The target is a bacterial addiction module toxin of the HicA family.

Target sequence: MKLPRDVSGRDLVKALCRDWGYRQVHQVGSHIILQTDTPQSHRISIPDHSRLRLGTFSAILRAVAQAKRVSKDDLLRSL

Starting nanobody, numbered sequentially along the chain: QLQLVESGGGLVQAGGSLRLSCTASGRVLMLGWFRQGPGKEREFVASILWSSDRTYYADSVKGRFTISRDNAKNTLYLQMNSLKSEDTAVYYCAKAREYLDELGARYPENYVVWGKGTRVTVSS

Modelled complex:
């Protein structure tokens, strides 16, 4: 599945908190820090940019997919 | 404000088949079927991750029941084959708070919106 090129950091934060059991626990500069406790504790940093660079977006998706034991495509379909 | 509406329950003879439906009034990521027999606690039947074909089933229904979805109708289905008297229950559609893995999907406490249920009676 092709990565969309117009996803903002806040769009991604919203989707992860809405559907994937993350909550915002902190912000460090332009980065929003999300935490989930299920299935295991995992923390991830998301740049608060109006348009995520594709490499950054792909890396975030990979990390979340690994932590939640799902595919990147599962995450993309929820956006 | 999300609503879940079940339908398709009824009386069926043992060995028969029935298909339950659950229509959601809004966006969902993960839905499940639970059932409650007379004098029993609600028990997990099956769940599905809406964005994919990831499904989980209770051992008691594996091979007999199939959970599925129709994205265009925003509707969840439960196809129940080879029905037994032990399948007699009120069947509930439920929306998970968030994505649940196989263990998490089994617990009613992880579901935040429930339908009113549809009654299934299996006669011998």
């Amino acid at each position: 599945m092709k990565l969309p090129r117009d996803v903002s950091g806040r769009d991604l934060v919203k989707a992860l908190c809405r559907d994937w059991g993350y909550r915002q626990v902190h912000q460090v500069g332009s980065h929003i820090i999300l935490q989930t406790d299920t299935p295991q504790s995992h923390r991830i940093s998301i740049p608060d940019h109006s348009r995520l660079r594709l490499g950054t977006f792909s890396a975030i998706l990979r990390a979340v997919a690994q932590a939640k034991r799902v595919s990147k495509d599962d995450l993309l379909r929820s956006l | 404000q999300l609503q879940l509406v079940e339908s398709g329950g009824g009386l069926v003879q043992a060995g028969g088949s029935l298909r339950l439906s659950c229509t959601a009034s809004g966006r969902v990521l993960m839905l499940g079927w639970f059932r409650q027999g007379p004098g029993k606690e609600r028990e997990f039947v099956a769940s599905i991750l809406w964005s994919s074909d990831r499904t989980y089933y209770a051992d008691s229904v594996k091979g007999r029941f199939t959970i599925s979805r129709d994205n265009a109708k925003n509707t969840l289905y439960l196809q129940m084959n080879s029905l037994k008297s032990e399948d007699t229950a009120v069947y509930y559609c439920a929306k998970a708070r968030e994505y649940l893995d196989e263990l998490g999907a089994r617990y009613p406490e992880n579901y935040v919106v429930w339908g009113k249920g549809t009654r299934v009676t299996v006669s011998s």

Every structure and outcome here is a computed prediction, and none has been measured.

Suppose the starting binder acquires R27Q: which way does binding move? Downward, the prediction says. Neither version settles into a reliable position on the target, so contacts cannot tell us why. A swap is kept only when it improves the prediction, so the starting design remains the parent.

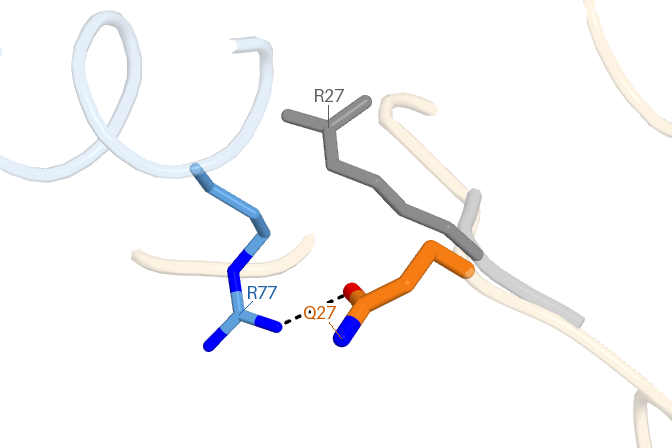
R27Q near target Arg77, with the old binder laid onto the new pose, the old side chain gray, the new one orange and target residues blue. Each close-up shows one of several predicted models, with close polar atoms joined by dashes; the description keeps to bonds found in a majority of the models.

How does E98H look for binding? Promising: predicted binding improves. The binder, which has no dependable placement with Glu98, now docks with His98 against target Asp19 and Gly21. Removing a negative charge plausibly makes that aspartate easier to approach. This variant becomes the parent.

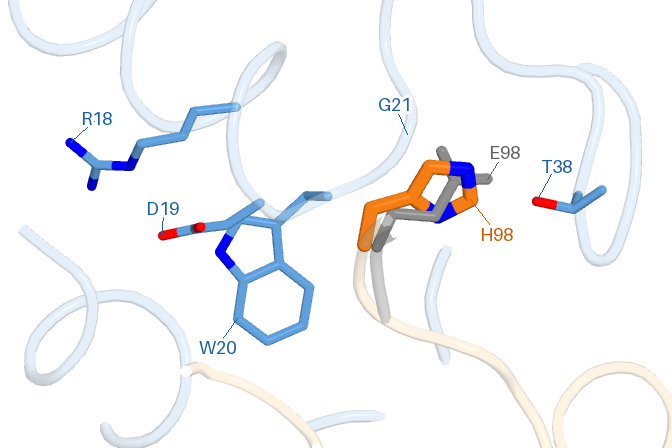
E98H with target Arg18, Asp19, Trp20, Gly21 and Thr38.

True or false: R27N would impair recognition of the target? True, as modelled. Binder Arg27, though close to the positive target Arg18, forms a salt bridge with Asp19 and a hydrogen bond to the backbone of Ser78. The shorter, neutral asparagine makes no lasting contact, and the arginine stays.

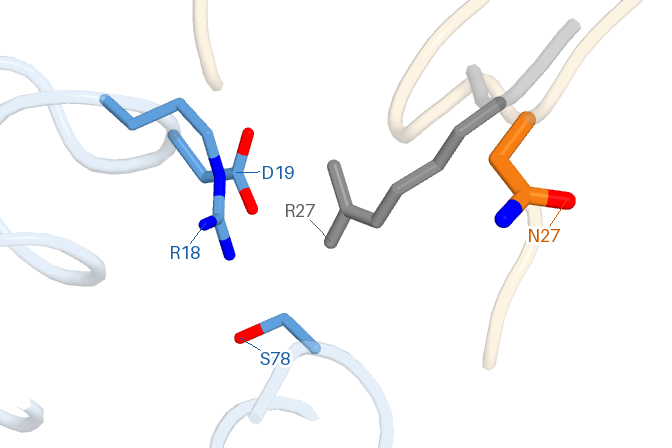
R27N with target Arg18, Asp19 and Ser78.

Can we order S52D/R54E without worrying about losing binding? No, predicted binding drops sharply. In the parent, Ser52 hydrogen-bonds to target Asp74, while Arg54 pairs with that same aspartate and rests on target Val70. The variant has no reliable placement. Two new acids probably repel Asp74, but this step cannot divide the blame.

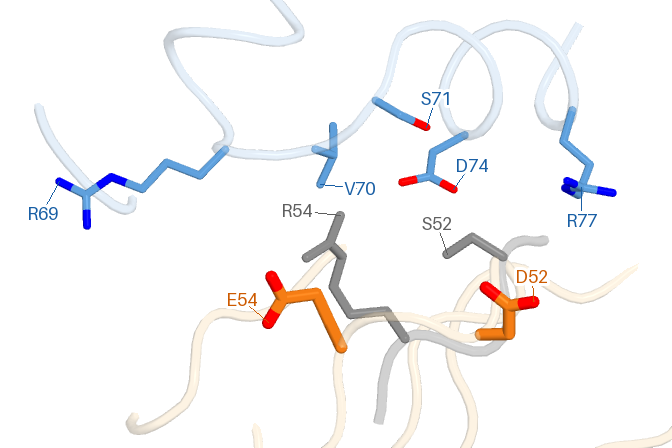
S52D/R54E with target Arg69, Val70, Ser71, Asp74 and Arg77.

A colleague thinks S52R/R97E binds more poorly than the parent; would you agree? The prediction does. Binder Ser52 has its hydrogen bond to target Asp74, and binder Arg97 only grazes target Arg18. With both swapped, the docking becomes uncertain. Arginine may be too bulky at 52 despite its suitable charge, or the charge reversal at 97 may matter.

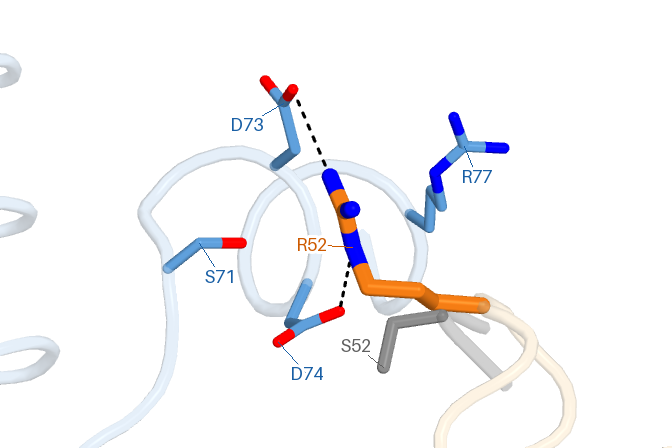
S52R with target Ser71, Asp73, Asp74 and Arg77.

Would L29I hurt the binder's grip? No, binding is expected to hold about steady. Binder Leu29 lies against target Asp19 and Trp20, whereas isoleucine meets only Asp19. These equally sized hydrophobic side chains seem to serve about equally well, and the parent keeps leucine.

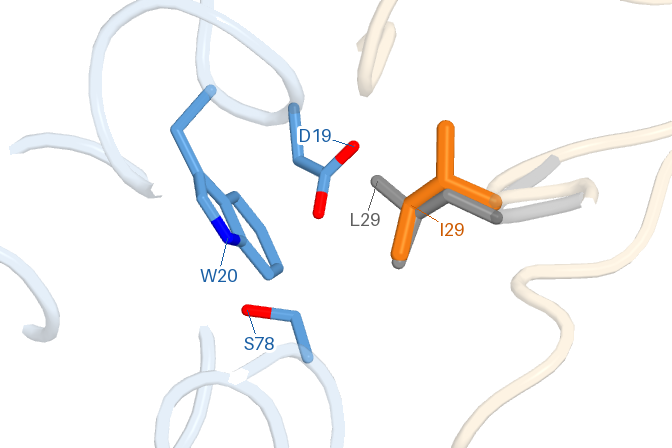
L29I with target Asp19, Trp20 and Ser78.

If the parent acquires L29F, where does binding go? Upward by a large predicted margin. Phenylalanine keeps leucine's contacts with target Asp19 and Trp20 and also reaches Ser78, suggesting that its broad ring fills this patch better.

Nearby, binder Arg27 settles against target Arg18 and binder Ser51 against target Ser78, while they give up hydrogen bonds to Ser78 and Arg77, respectively. L29F joins E98H in the parent.

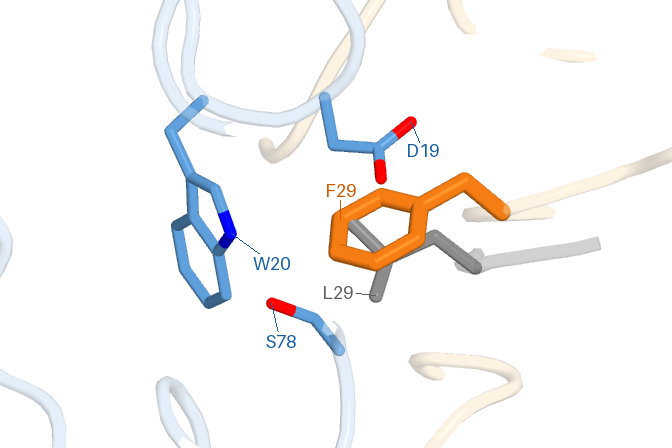
L29F with target Asp19, Trp20 and Ser78.

What are the prospects for R27S? Poor: computed binding deteriorates greatly. Binder Arg27 leans on target Arg18 and bridges to Asp19, and serine holds on to neither. As with asparagine, the likely problem is the loss of both reach and positive charge.

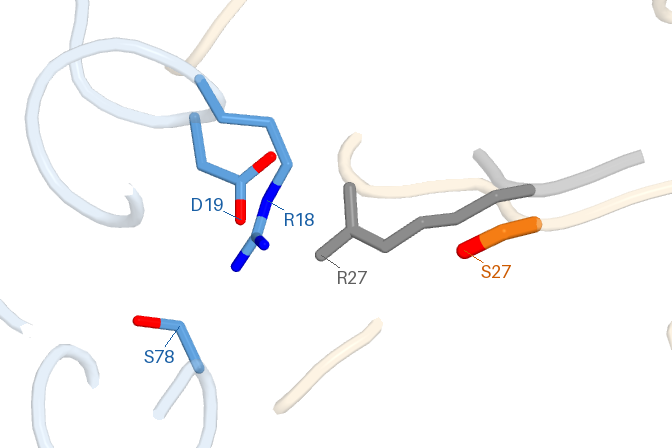
R27S with target Arg18, Asp19 and Ser78.

Take the claim that F29L/S51F impairs recognition: is it true? Yes, according to the prediction. Binder Leu29 still meets target Asp19 and Trp20 but loses Ser78. Binder Phe51 also loses Ser78, though it stays against Arg77 and adds a backbone hydrogen bond there.

Elsewhere, binder Leu49 gains contact with target Trp20, and binder Arg27 trades its packing against Arg18 for a hydrogen bond to the Ser78 backbone. Thinner packing around Ser78 may be the cost, but this step isolates neither swap.

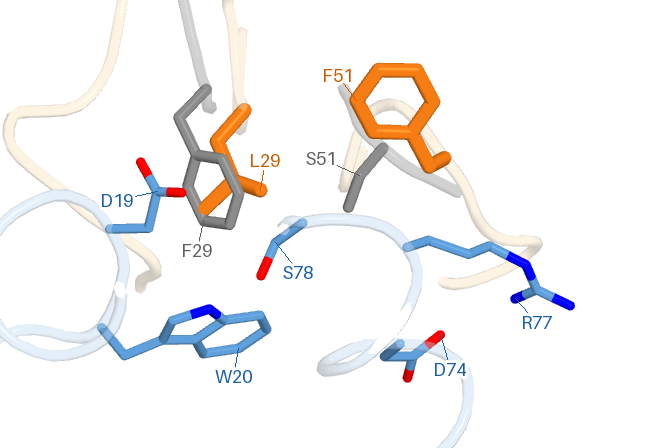
F29L/S51F with target Asp19, Trp20, Asp74, Arg77 and Ser78.

Is Y99E safe to order if we want to preserve binding? No, a steep drop is predicted. Binder Tyr99 makes a backbone-to-backbone hydrogen bond with target Asp19 and nestles against Trp20, Lys68 and Val70. With glutamate, no convincing docking emerges. A charged carboxylate is presumably a poor substitute for a ring among these largely nonpolar surfaces, even with a lysine nearby.

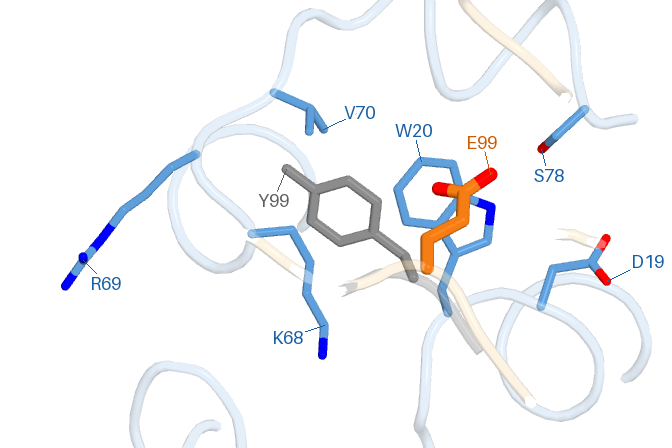
Y99E laid onto the parent's pose, with target Asp19, Trp20, Lys68, Arg69, Val70 and Ser78.

Our colleague suspects that G104R/A105V binds more poorly than the parent; does it? No, it is predicted to bind more strongly. Neither original residue has a consistent partner on the target. Now binder Arg104 reaches target Thr38, while Val105 still has none. The long arginine may extend the interface, or the swaps may shape the binder's loop. Neither is tested alone, and both enter the parent.

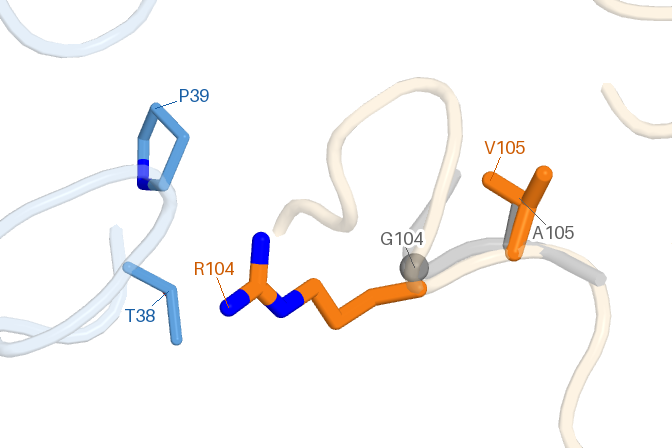
G104R/A105V with target Thr38 and Pro39.

Would Y99V loosen the binder's hold? Yes, severely, in the prediction. Valine retains tyrosine's backbone bond to target Asp19 and its contact with Trp20, but loses Lys68 and Val70. Being hydrophobic is apparently insufficient without the ring's reach.

Target Asp74 also loses its contact with binder Leu49 and its salt bridge with binder Arg54. New hydrogen bonds, from binder Ser51 to target Arg77 and from Arg54 to the backbone of target Arg69, do not appear to compensate.

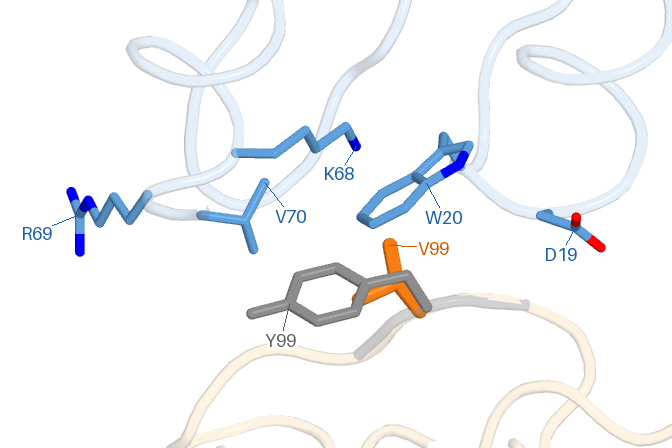
Y99V with target Asp19, Trp20, Lys68, Arg69 and Val70.

Imagine the parent with L103A: which way does binding shift? Probably nowhere, as the prediction stays about flat. Neither leucine nor alanine engages the target consistently, which may be why trimming the side chain matters so little. The parent retains Leu103.

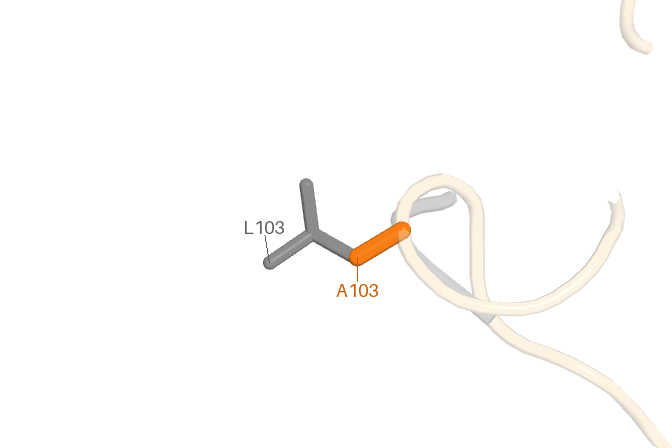
L103A, with no target residue near enough to be drawn.

How does F29I look? Unfavorable: modelled binding declines. Binder Phe29 spans target Asp19, Trp20 and Ser78, while isoleucine touches just Asp19. Binder Arg27 regains its hydrogen bond to the Ser78 backbone, but the ring's coverage seems to be worth more.

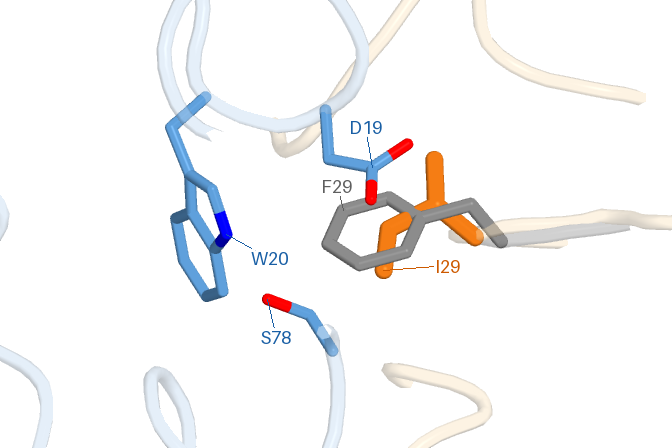
F29I with target Asp19, Trp20 and Ser78.

R27E/S51T would impair recognition: true or false? True, by the computation. Binder Glu27 loses arginine's contacts with target Arg18 and Asp19, while Thr51 sits against target Arg77 just as serine does. The earlier swaps at 27 make the lost salt bridge a natural suspect, though threonine's share is unknown.

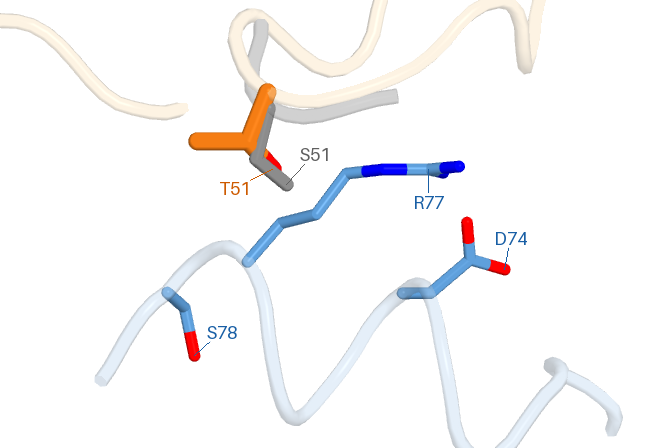
S51T with target Asp74, Arg77 and Ser78.

Could we order F29L alone with no fear for binding? No, binding is expected to fall. Leucine keeps target Asp19 and Trp20 but misses Ser78, and binder Arg27 no longer rests on target Arg18. This suggests that F29L also contributes to the decline seen when it is paired with S51F.

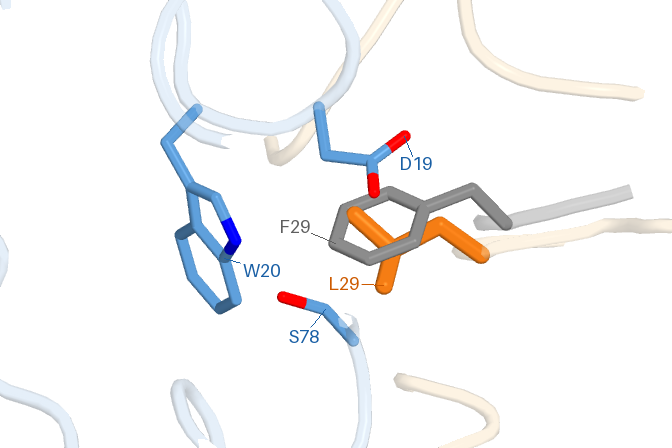
F29L with target Asp19, Trp20 and Ser78.

Our colleague expects F29N/R97Y to bind more poorly than the parent; what is your view? The prediction agrees, by a wide margin. Binder Asn29 keeps target Asp19 but loses Trp20 and Ser78, while Tyr97, like the arginine before it, merely brushes target Arg18. Binder Arg27 and Ser51 recover hydrogen bonds to target Ser78 and Arg77, respectively. A small polar residue probably cannot replace the ring at 29, although the swap at 97 may contribute.

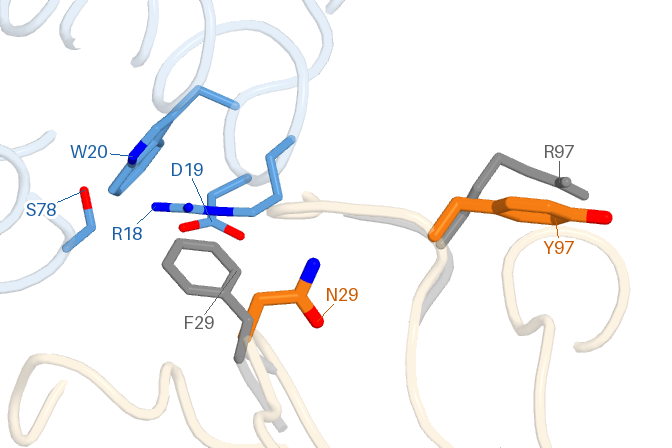
F29N/R97Y with target Arg18, Asp19, Trp20 and Ser78.

Would R54E by itself hurt the grip? Yes, it is predicted to weaken it greatly. Binder Arg54 lies on target Val70 and forms a salt bridge with Asp74, whereas glutamate only skims Arg69 and Val70. A positive partner for Asp74 thus appears important, and the parent keeps its arginine.

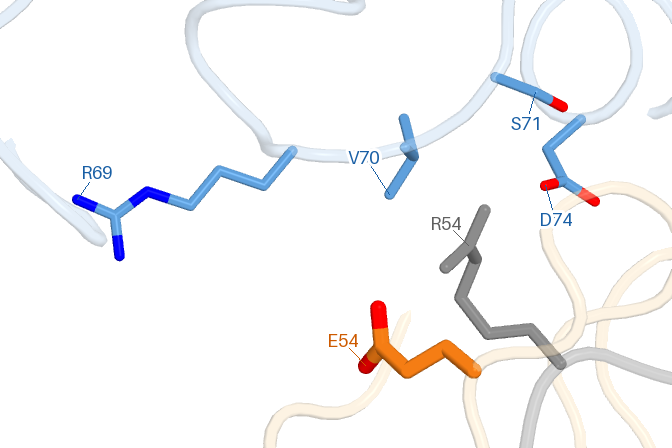
R54E with target Arg69, Val70, Ser71 and Asp74.

The best design overall carries L29F/E98H/G104R/A105V. Its interface is modelled with confidence, and its predicted binding is far better than that of the starting nanobody.

Final sequence: QLQLVESGGGLVQAGGSLRLSCTASGRVFMLGWFRQGPGKEREFVASILWSSDRTYYADSVKGRFTISRDNAKNTLYLQMNSLKSEDTAVYYCAKARHYLDELRVRYPENYVVWGKGTRVTVSS

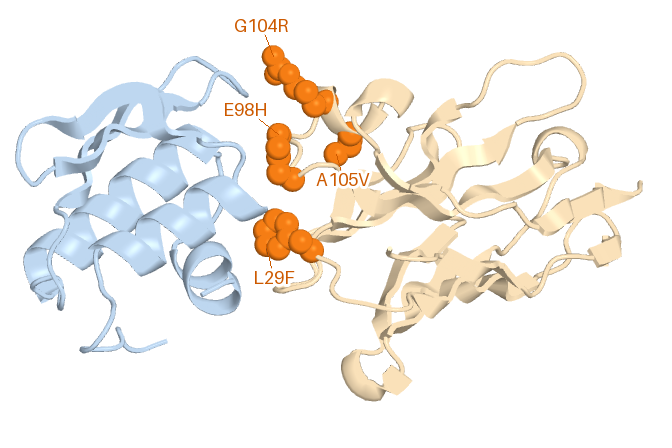
The final complex, with the target pale blue, the binder pale orange and the side chains that differ from the start as orange spheres.

What, then, does this target want from a binder? The predictions favor aromatic rings around target Trp20: binder Phe29, extending to Ser78, and binder Tyr99, extending to Lys68 and Val70. They also favor long, positive partners for two target aspartates, with binder Arg27 meeting Asp19 and binder Arg54 meeting Asp74. At binder position 98, beside target Asp19, they prefer histidine to glutamate.

Around that core, binder Leu49 and Ser52 meet target Asp74, Ser51 meets target Arg77, and Asp101 and Arg104 reach target Pro39 and Thr38, respectively. Their individual worth is untested, and Arg104 is favored only as a pair with Val105.

The predictions argue against acids at binder positions 54, 98 and 99, shorter neutral residues at 27, and smaller side chains in place of either ring, even when extra hydrogen bonds appear elsewhere.